Redesigning a minibinder against Ferrimonas phosphinothricin acetyltransferase

The binder covered a surface of Ferrimonas phosphinothricin acetyltransferase made up of the N-terminal strand, an alanine-rich stretch of helix and nearby strand and loop residues. All structures and outcomes described here were computed, and none was measured in an experiment.

Target sequence: MIRPYQPGDIPAITAIYNHYVEHEIATFEEVALSDAQMTERLTAIAATYPVLVLEEQGRCVGYAYGNHFKPRSAYRYCAETTVYLAPDCIGGGRGSRLYRALLDALAAQGIREVLGVLTQPNPASAALHQKLGYRHQGTLTAVGFKFGRWLDVAFWQKSLTERKS

Starting binder, 86 residues: MRDFEELFRSPEFERLVEEALEELFERAGDDPEEFYREVARLVEGSRFADAPPEYRGRFANALMEEGFYGGSESPAGAAFRRSLRR

The two are predicted to dock like this:
């Protein structure tokens, strides 16, 4: 089931995120968050953007949200999209289902363009974005440094609406 | 709309959300993933269709929150919420 997040989800969301903070390149954050810090972050995001949870058998196994791409107002029709799954729940179409629900929720909000910002290498994430209709737009080389390695960031883009002539 | 903040705090907004939810429950049936698609369609046809995303998003989010967690007792709303247990 894919549903809006609730305050009771915060411990599970924090645990999922901190796995990636501590062990993976998918986030450039390097210091684990407390539940209070995650609460503050998601409260701010949820004031404007959808924040969704994938729940299976009473367990939160993933979350997804939209966020500002850039603060200047001309960007207001664009959002950056983010999805994380619990590391033991990767696969089975979970990422695709959760991400598609997020895209529908963003379209409802009037977002026209969505951006995926992907650290490389991550062929599974690139494949997921391609499956969802994102197109690769470019790669910034060596803009991140984590685990003693220089890391590239790829930008992927999807239009949520048809343009009118 | 001159002042969306006043609208969002008013009883009129609560009525707009309630009326929209009844339509959404009828259209989505017992499929919560279809509910998100139906919210997008409904909002595009609403008085909020041309509002900036900050305000359009408040309406869309209210529909999603009340759809999943609200107290509606209509037959369609009950059927939708029953499907969340699958």
């Amino acid at each position: 089931m894919i549903r809006p997040y609730q305050p009771g989800d915060i411990p599970a969301i924090t645990a999922i995120y901190n796995h990636y903070v501590e062990h993976e390149i998918a986030t450039f954050e390097e210091v684990a968050l407390s539940d209070a810090q995650m609460t503050e972050r998601l409260t701010a995001i949820a004031a404007t953007y959808p924040v969704l949870v994938l729940e299976e058998q009473g367990r939160c196994v993933g979350y997804a949200y939209g966020n500002h791409f850039k603060p200047r107002s001309a960007y207001r029709y664009c959002a950056e999209t983010t999805v994380y799954l619990a590391p033991d729940c990767i696969g089975g179409g979970r990422g695709s289902r959760l991400y598609r629900a997020l895209l529908d929720a963003l379209a409802a909000q009037g977002i026209r363009e969505v951006l995926g910002v992907l650290t490389q290498p991550n062929p599974a994430s690139a494949a997921l974005h391609q499956k969802l209709g994102y197109r690769h737009q470019g790669t910034l080389t060596a803009v991140g440094f984590k685990f003693g390695r220089w890391l590239d960031v790829a930008f992927w883009q999807k239009s949520l609406t048809e343009r009118k002539s | 709309m001159r002042d969306f903040e006043e609208l969002f705090r008013s009883p009129e907004f609560e009525r707009l959300v309630e009326e929209a939810l009844e339509e959404l429950f009828e259209r989505a049936g017992d499929d919560p993933e279809e509910f998100y698609r139906e919210v997008a369609r409904l909002v595009e046809g609403s008085r909020f269709a041309d509002a900036p995303p900050e305000y359009r998003g408040r309406f869309a989010n209210a529909l999603m929150e009340e759809g999943f967690y609200g107290g509606s007792e209509s037959p369609a709303g009950a059927a939708f919420r029953r499907s969340l247990r699958r």

At the start, binder helix 3 placed Y36 against target I2, L52 and A101, while binder E33 and R37 formed salt bridges with target R97 and D104, respectively. Binder helix 4 ran from target R76 and Y77, across A108 and A105, to R3, P4 and Q6. Each candidate was built on, and compared with, the best design so far, called the reference. All mutations were in the binder.

1. With E66R introduced, the predicted affinity for the target rose. This helix 4 position made no lasting target contact as either glutamate or arginine. Nearby, binder A60 gained packing against target Q109, and binder N61 gained a hydrogen bond to it, suggesting that the charge reversal acted indirectly. The candidate became the reference.

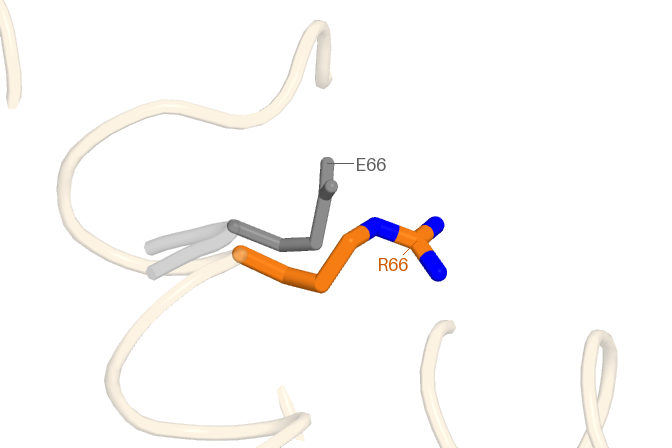
The E66R site, with the old side chain in gray and the new one in orange; target residues, blue in close-ups, are too distant to appear here. These views use one predicted model apiece and draw its polar contacts as dashes; the text follows the consensus of the predictions, so the two can differ.

2. As for Y36F with A40D, both in helix 3, the binder ended up binding worse in the model. F36 kept the tyrosine's hydrophobic partners and added target R3. A40 had rested on target A108; D40 also reached A107 and hydrogen-bonded to the A108 backbone. Burying a carboxylate against alanines may have cost more than that bond returned, although A40D was not tried alone. The pair was dropped.

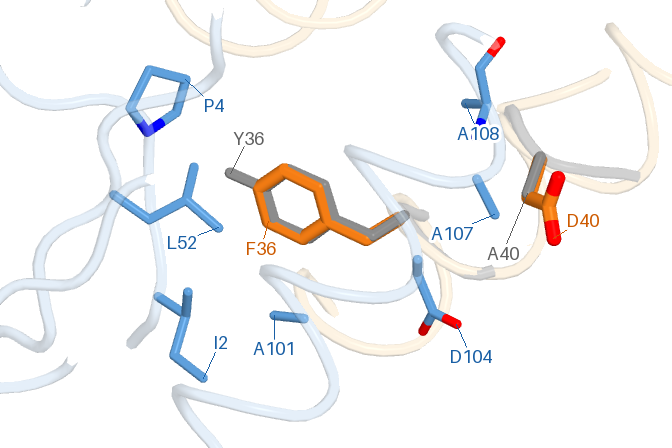
Y36F and A40D, with target I2, L52, A101, A107 and A108.

3. Once A60V and M64Y were made in helix 4, the binder was predicted to hold the target about as before. V60 kept target A108 but lost Q109, and Y64 lay on target A105 as methionine had. Binder P53 gained target I111, and binder N61 bonded to the backbone of target A46 and Y49. Meanwhile binder E33 and Y36 left target I2, and the salt bridge to R97 opened. Gains and losses may have cancelled, and the reference was retained.

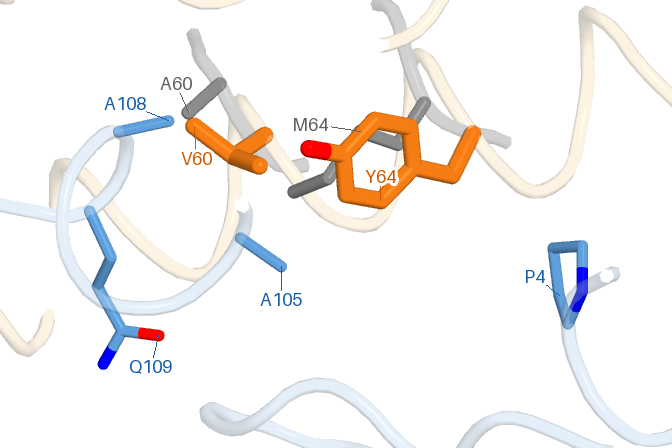
A60V and M64Y beside target P4, A105, A108 and Q109.

4. The model indicated that Y36N greatly weakened the interface. The tyrosine had covered target I2, L52 and A101, whereas with asparagine the binder could not be placed reliably. A small polar amide is plausibly a poor partner for this hydrophobic patch, though that did not establish that a ring was essential. The mutation was discarded.

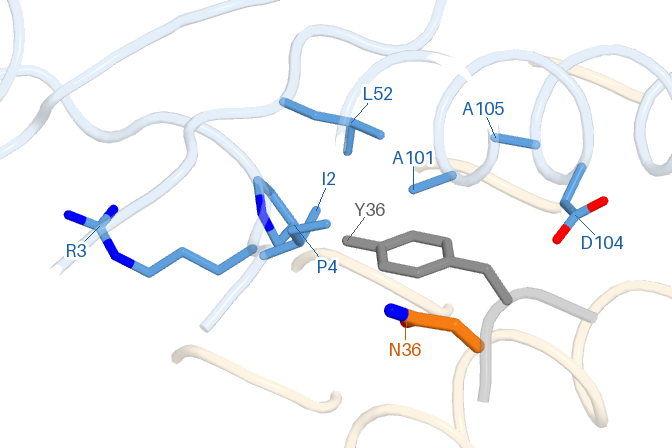
Y36N among target residues including I2, L52 and A101.

5. Swapping in E33K and Y69H gave a far weaker predicted binder, with no dependable binding arrangement. In helix 3, E33 had paired with target R97, which a lysine would be expected to repel. In helix 4, Y69 had hydrogen-bonded to target R3 and the P4 backbone while lying against P4 and Q6, contacts that the shorter histidine might not reproduce. Either mutation could have been responsible, and neither was kept.

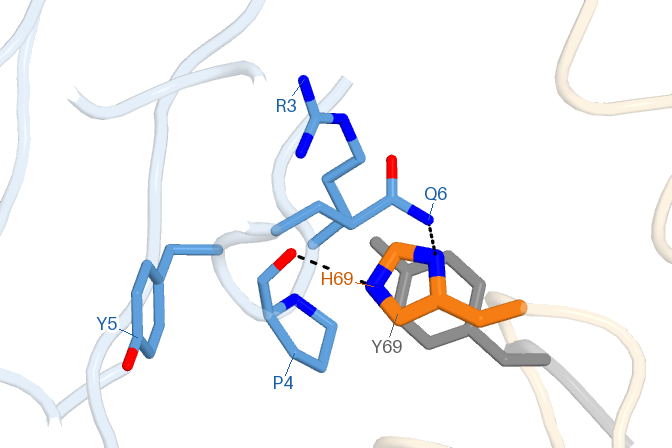
Y69H beside target R3, P4, Y5 and Q6.

6. With Y36T and R37E introduced in helix 3, the computed affinity held roughly steady. Position 36 gave up target I2, L52 and A101, and position 37 gave up D104. Binder E33 and A40 also lost their contacts, including the R97 salt bridge. In helix 4, however, P53 gained target G110 and I111, and N61 bonded to the target A46 backbone. The binder may have compensated by leaning on that helix, but why this pair was tolerated when Y36N was not remained unclear. The reference stood.

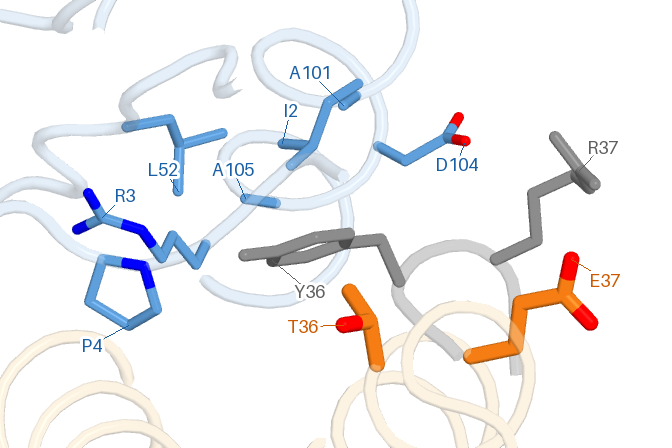
Y36T and R37E, with target I2, L52, A101 and D104.

7. As for E33G with F68L, predicted binding ended up far worse, and the model found no convincing complex. Glycine removed the side chain that had met target I2 and R97, and it tends to destabilize helices. Leucine replaced a helix 4 ring that had lain over target R3 and P4. These effects could not be separated, and both mutations were set aside.

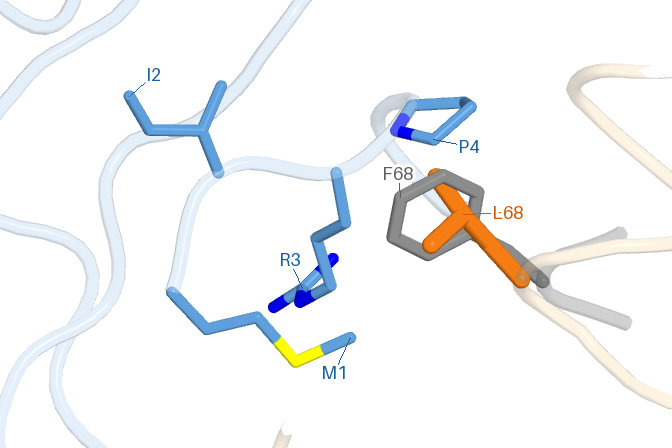
F68L beside target M1, I2, R3 and P4.

8. Once P32E and R41K were placed in helix 3, the binder was expected to bind far more loosely, and its position on the target became uncertain. P32 had touched target M1, while R41 had no persistent partner. Exchanging a rigid, nonpolar proline for a flexible acid seemed the likelier cause, but the conservative R41K could not be excluded. Neither was carried forward.

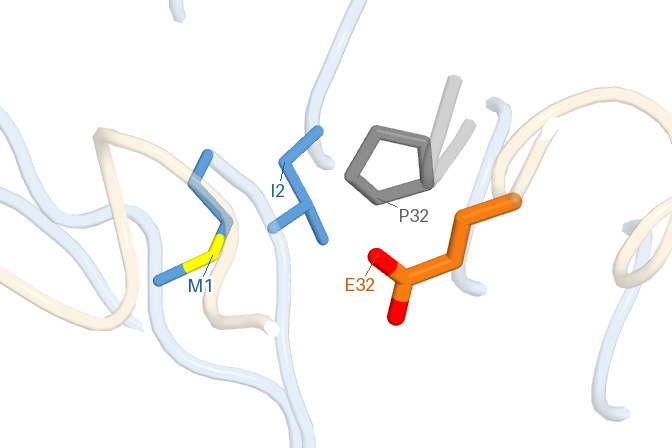
P32E near target M1 and I2, with the candidate superimposed on the earlier design's pose.

9. According to the model, E33D with Y36F weakened the interface. Aspartate kept the negative charge but, being one methylene shorter, only grazed target I2 and made no salt bridge with R97. F36 held target I2 and L52 but lost A101, and binder A60 lost target Q109. Insufficient reach at position 33 was a reasonable explanation, though the pairing left it unproven. The reference was unchanged.

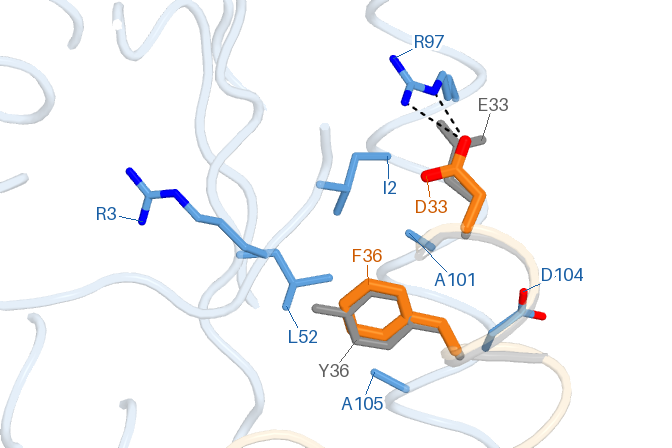
E33D and Y36F, with target I2, L52, R97 and A101.

10. Swapping in E26R and M64I produced a stronger predicted binder. Position 26, in helix 2, had no stable target contact before or after. In helix 4, I64 kept the methionine's contact with target A105 and added P4, while binder R56 gained packing on target A108. The branched side chain may have fitted better between strand and helix, although E26R could have contributed through overall charge. Both mutations joined E66R in the new reference.

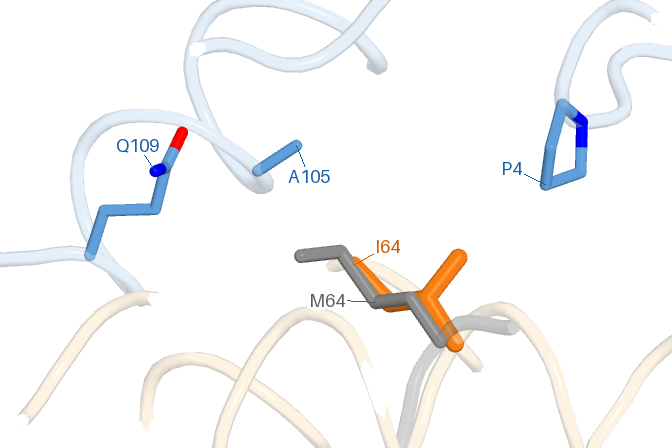
M64I with target P4, A105 and Q109.

11. With L84F introduced in helix 5, the modelled affinity stayed about level. Phenylalanine lay against target M1 as leucine had, and binder R56 lost its packing on target A108. The larger side chain found no additional partner, suggesting that either hydrophobic residue sufficed. L84 was retained.

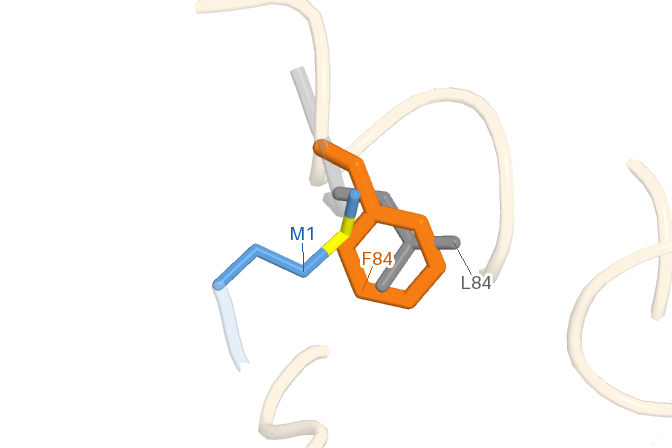
L84F beside target M1.

12. As for Y36F alone, the binder was predicted to bind about as well as before. Removing the hydroxyl cost the hydrogen bond that Y36 made to the target I2 backbone in this reference, but the ring still covered I2, L52 and A101 and added A105. The hydroxyl thus appeared dispensable. This cast suspicion on A40D and E33D in candidates 2 and 9, although those were built on an earlier reference. Y36 stayed.

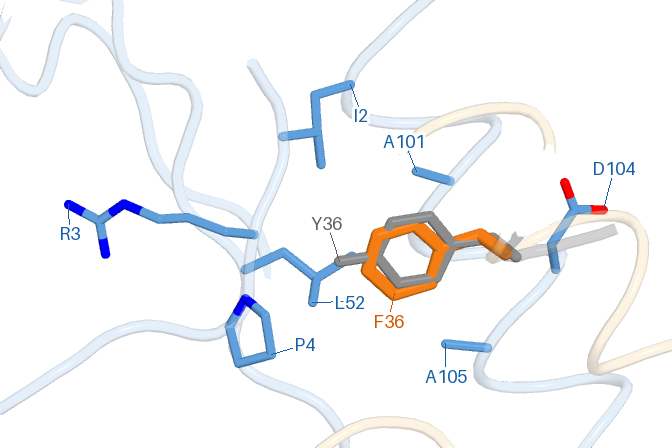
Y36F among target residues including I2, L52, A101 and A105.

13. Once E33F and A60F were made, computed binding was far looser, with no trustworthy placement of the binder. F33 could not replace the glutamate's charge pairing with target R97. A60 had sat close against target A108 and Q109, where a phenyl ring might not fit. Lost charge, crowding or both could have explained the result, and the candidate was rejected.

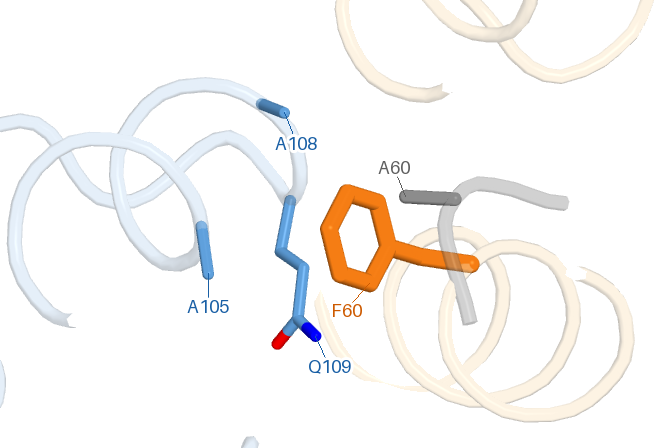
A60F facing target A105, A108 and Q109.

14. The model suggested that R37F with N61K left the interface about as strong. F37 lay against target D104 as arginine had, so a positive charge seemed unnecessary there. N61 had only brushed target T48 and Q109 in this reference, and the longer lysine hydrogen-bonded to the target A46 backbone. That bond may have gained little over bonding to water. Neither mutation was kept.

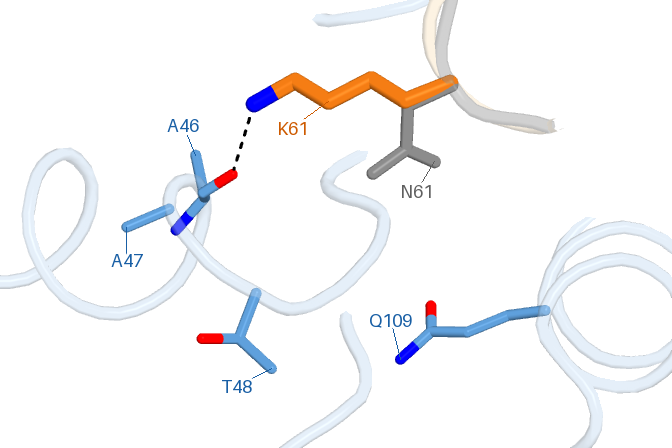
N61K near target A46, A47, T48 and Q109.

15. Swapping in E33R left a far weaker binder in the prediction. Glutamate had rested against target I2 and R97 and formed a salt bridge with the latter. Arginine held no steady contact, and binder I64 also lost target A105. Because candidates 3 and 6 had lost the salt bridge without penalty, repulsion between the two arginines was a better explanation than the missing bridge alone. E33 was retained.

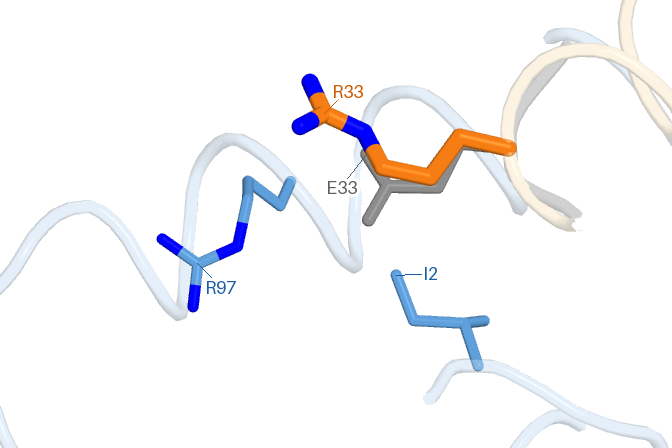
E33R with target I2 and R97.

16. With G57R introduced in helix 4, the predicted affinity rose. Glycine had scarcely reached target Q109, whereas arginine packed against both T48 and Q109, although neighbouring binder R56 lost its packing on target A108. The long side chain probably filled unused space beside these polar residues, and replacing glycine may also have steadied the helix. This candidate became the reference.

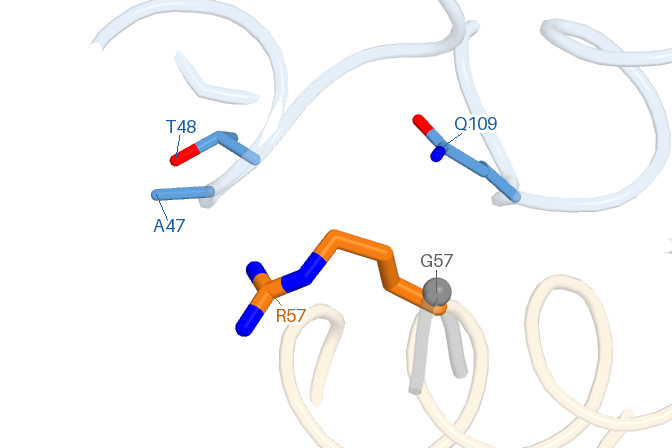
G57R with target A47, T48 and Q109.

The best design overall was candidate 16, which carried E26R, G57R, M64I and E66R. It was predicted to bind far better than the starting design, through a confidently modelled interface.

Final sequence: MRDFEELFRSPEFERLVEEALEELFRRAGDDPEEFYREVARLVEGSRFADAPPEYRRRFANALIERGFYGGSESPAGAAFRRSLRR

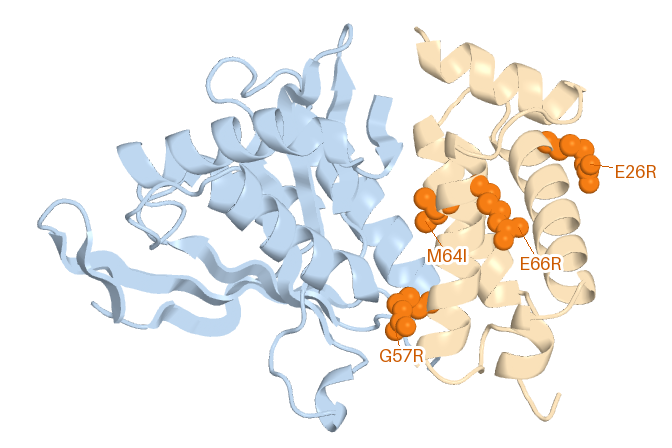
The final complex, with the target in pale blue, the binder in pale orange and the side chains that differ from the start as orange spheres.

On binder helix 3, the predictions favored glutamate at position 33, facing target R97, and tyrosine or phenylalanine at 36, over target I2, L52 and A101. Threonine at 36 was also tolerated alongside R37E, with shifted contacts. On helix 4, they favored arginine at 57 against target T48 and Q109, a small side chain at 60 against A108, and a hydrophobic one at 64 against A105 and P4. Binder R56 hydrogen-bonded to the backbone of target A107 and A108, while binder F68 and Y69 covered the target's N-terminal segment, though none of these three was tested alone. Away from the interface, arginine was favored at 66 and, together with M64I, at 26.

The predictions most clearly disfavored arginine at binder position 33 and asparagine at 36, and every candidate that replaced E33 fared worse. On the weaker evidence of paired mutations, they also argued against an acid at 32 or 40, a bulky ring at 60, and smaller side chains at 68 and 69.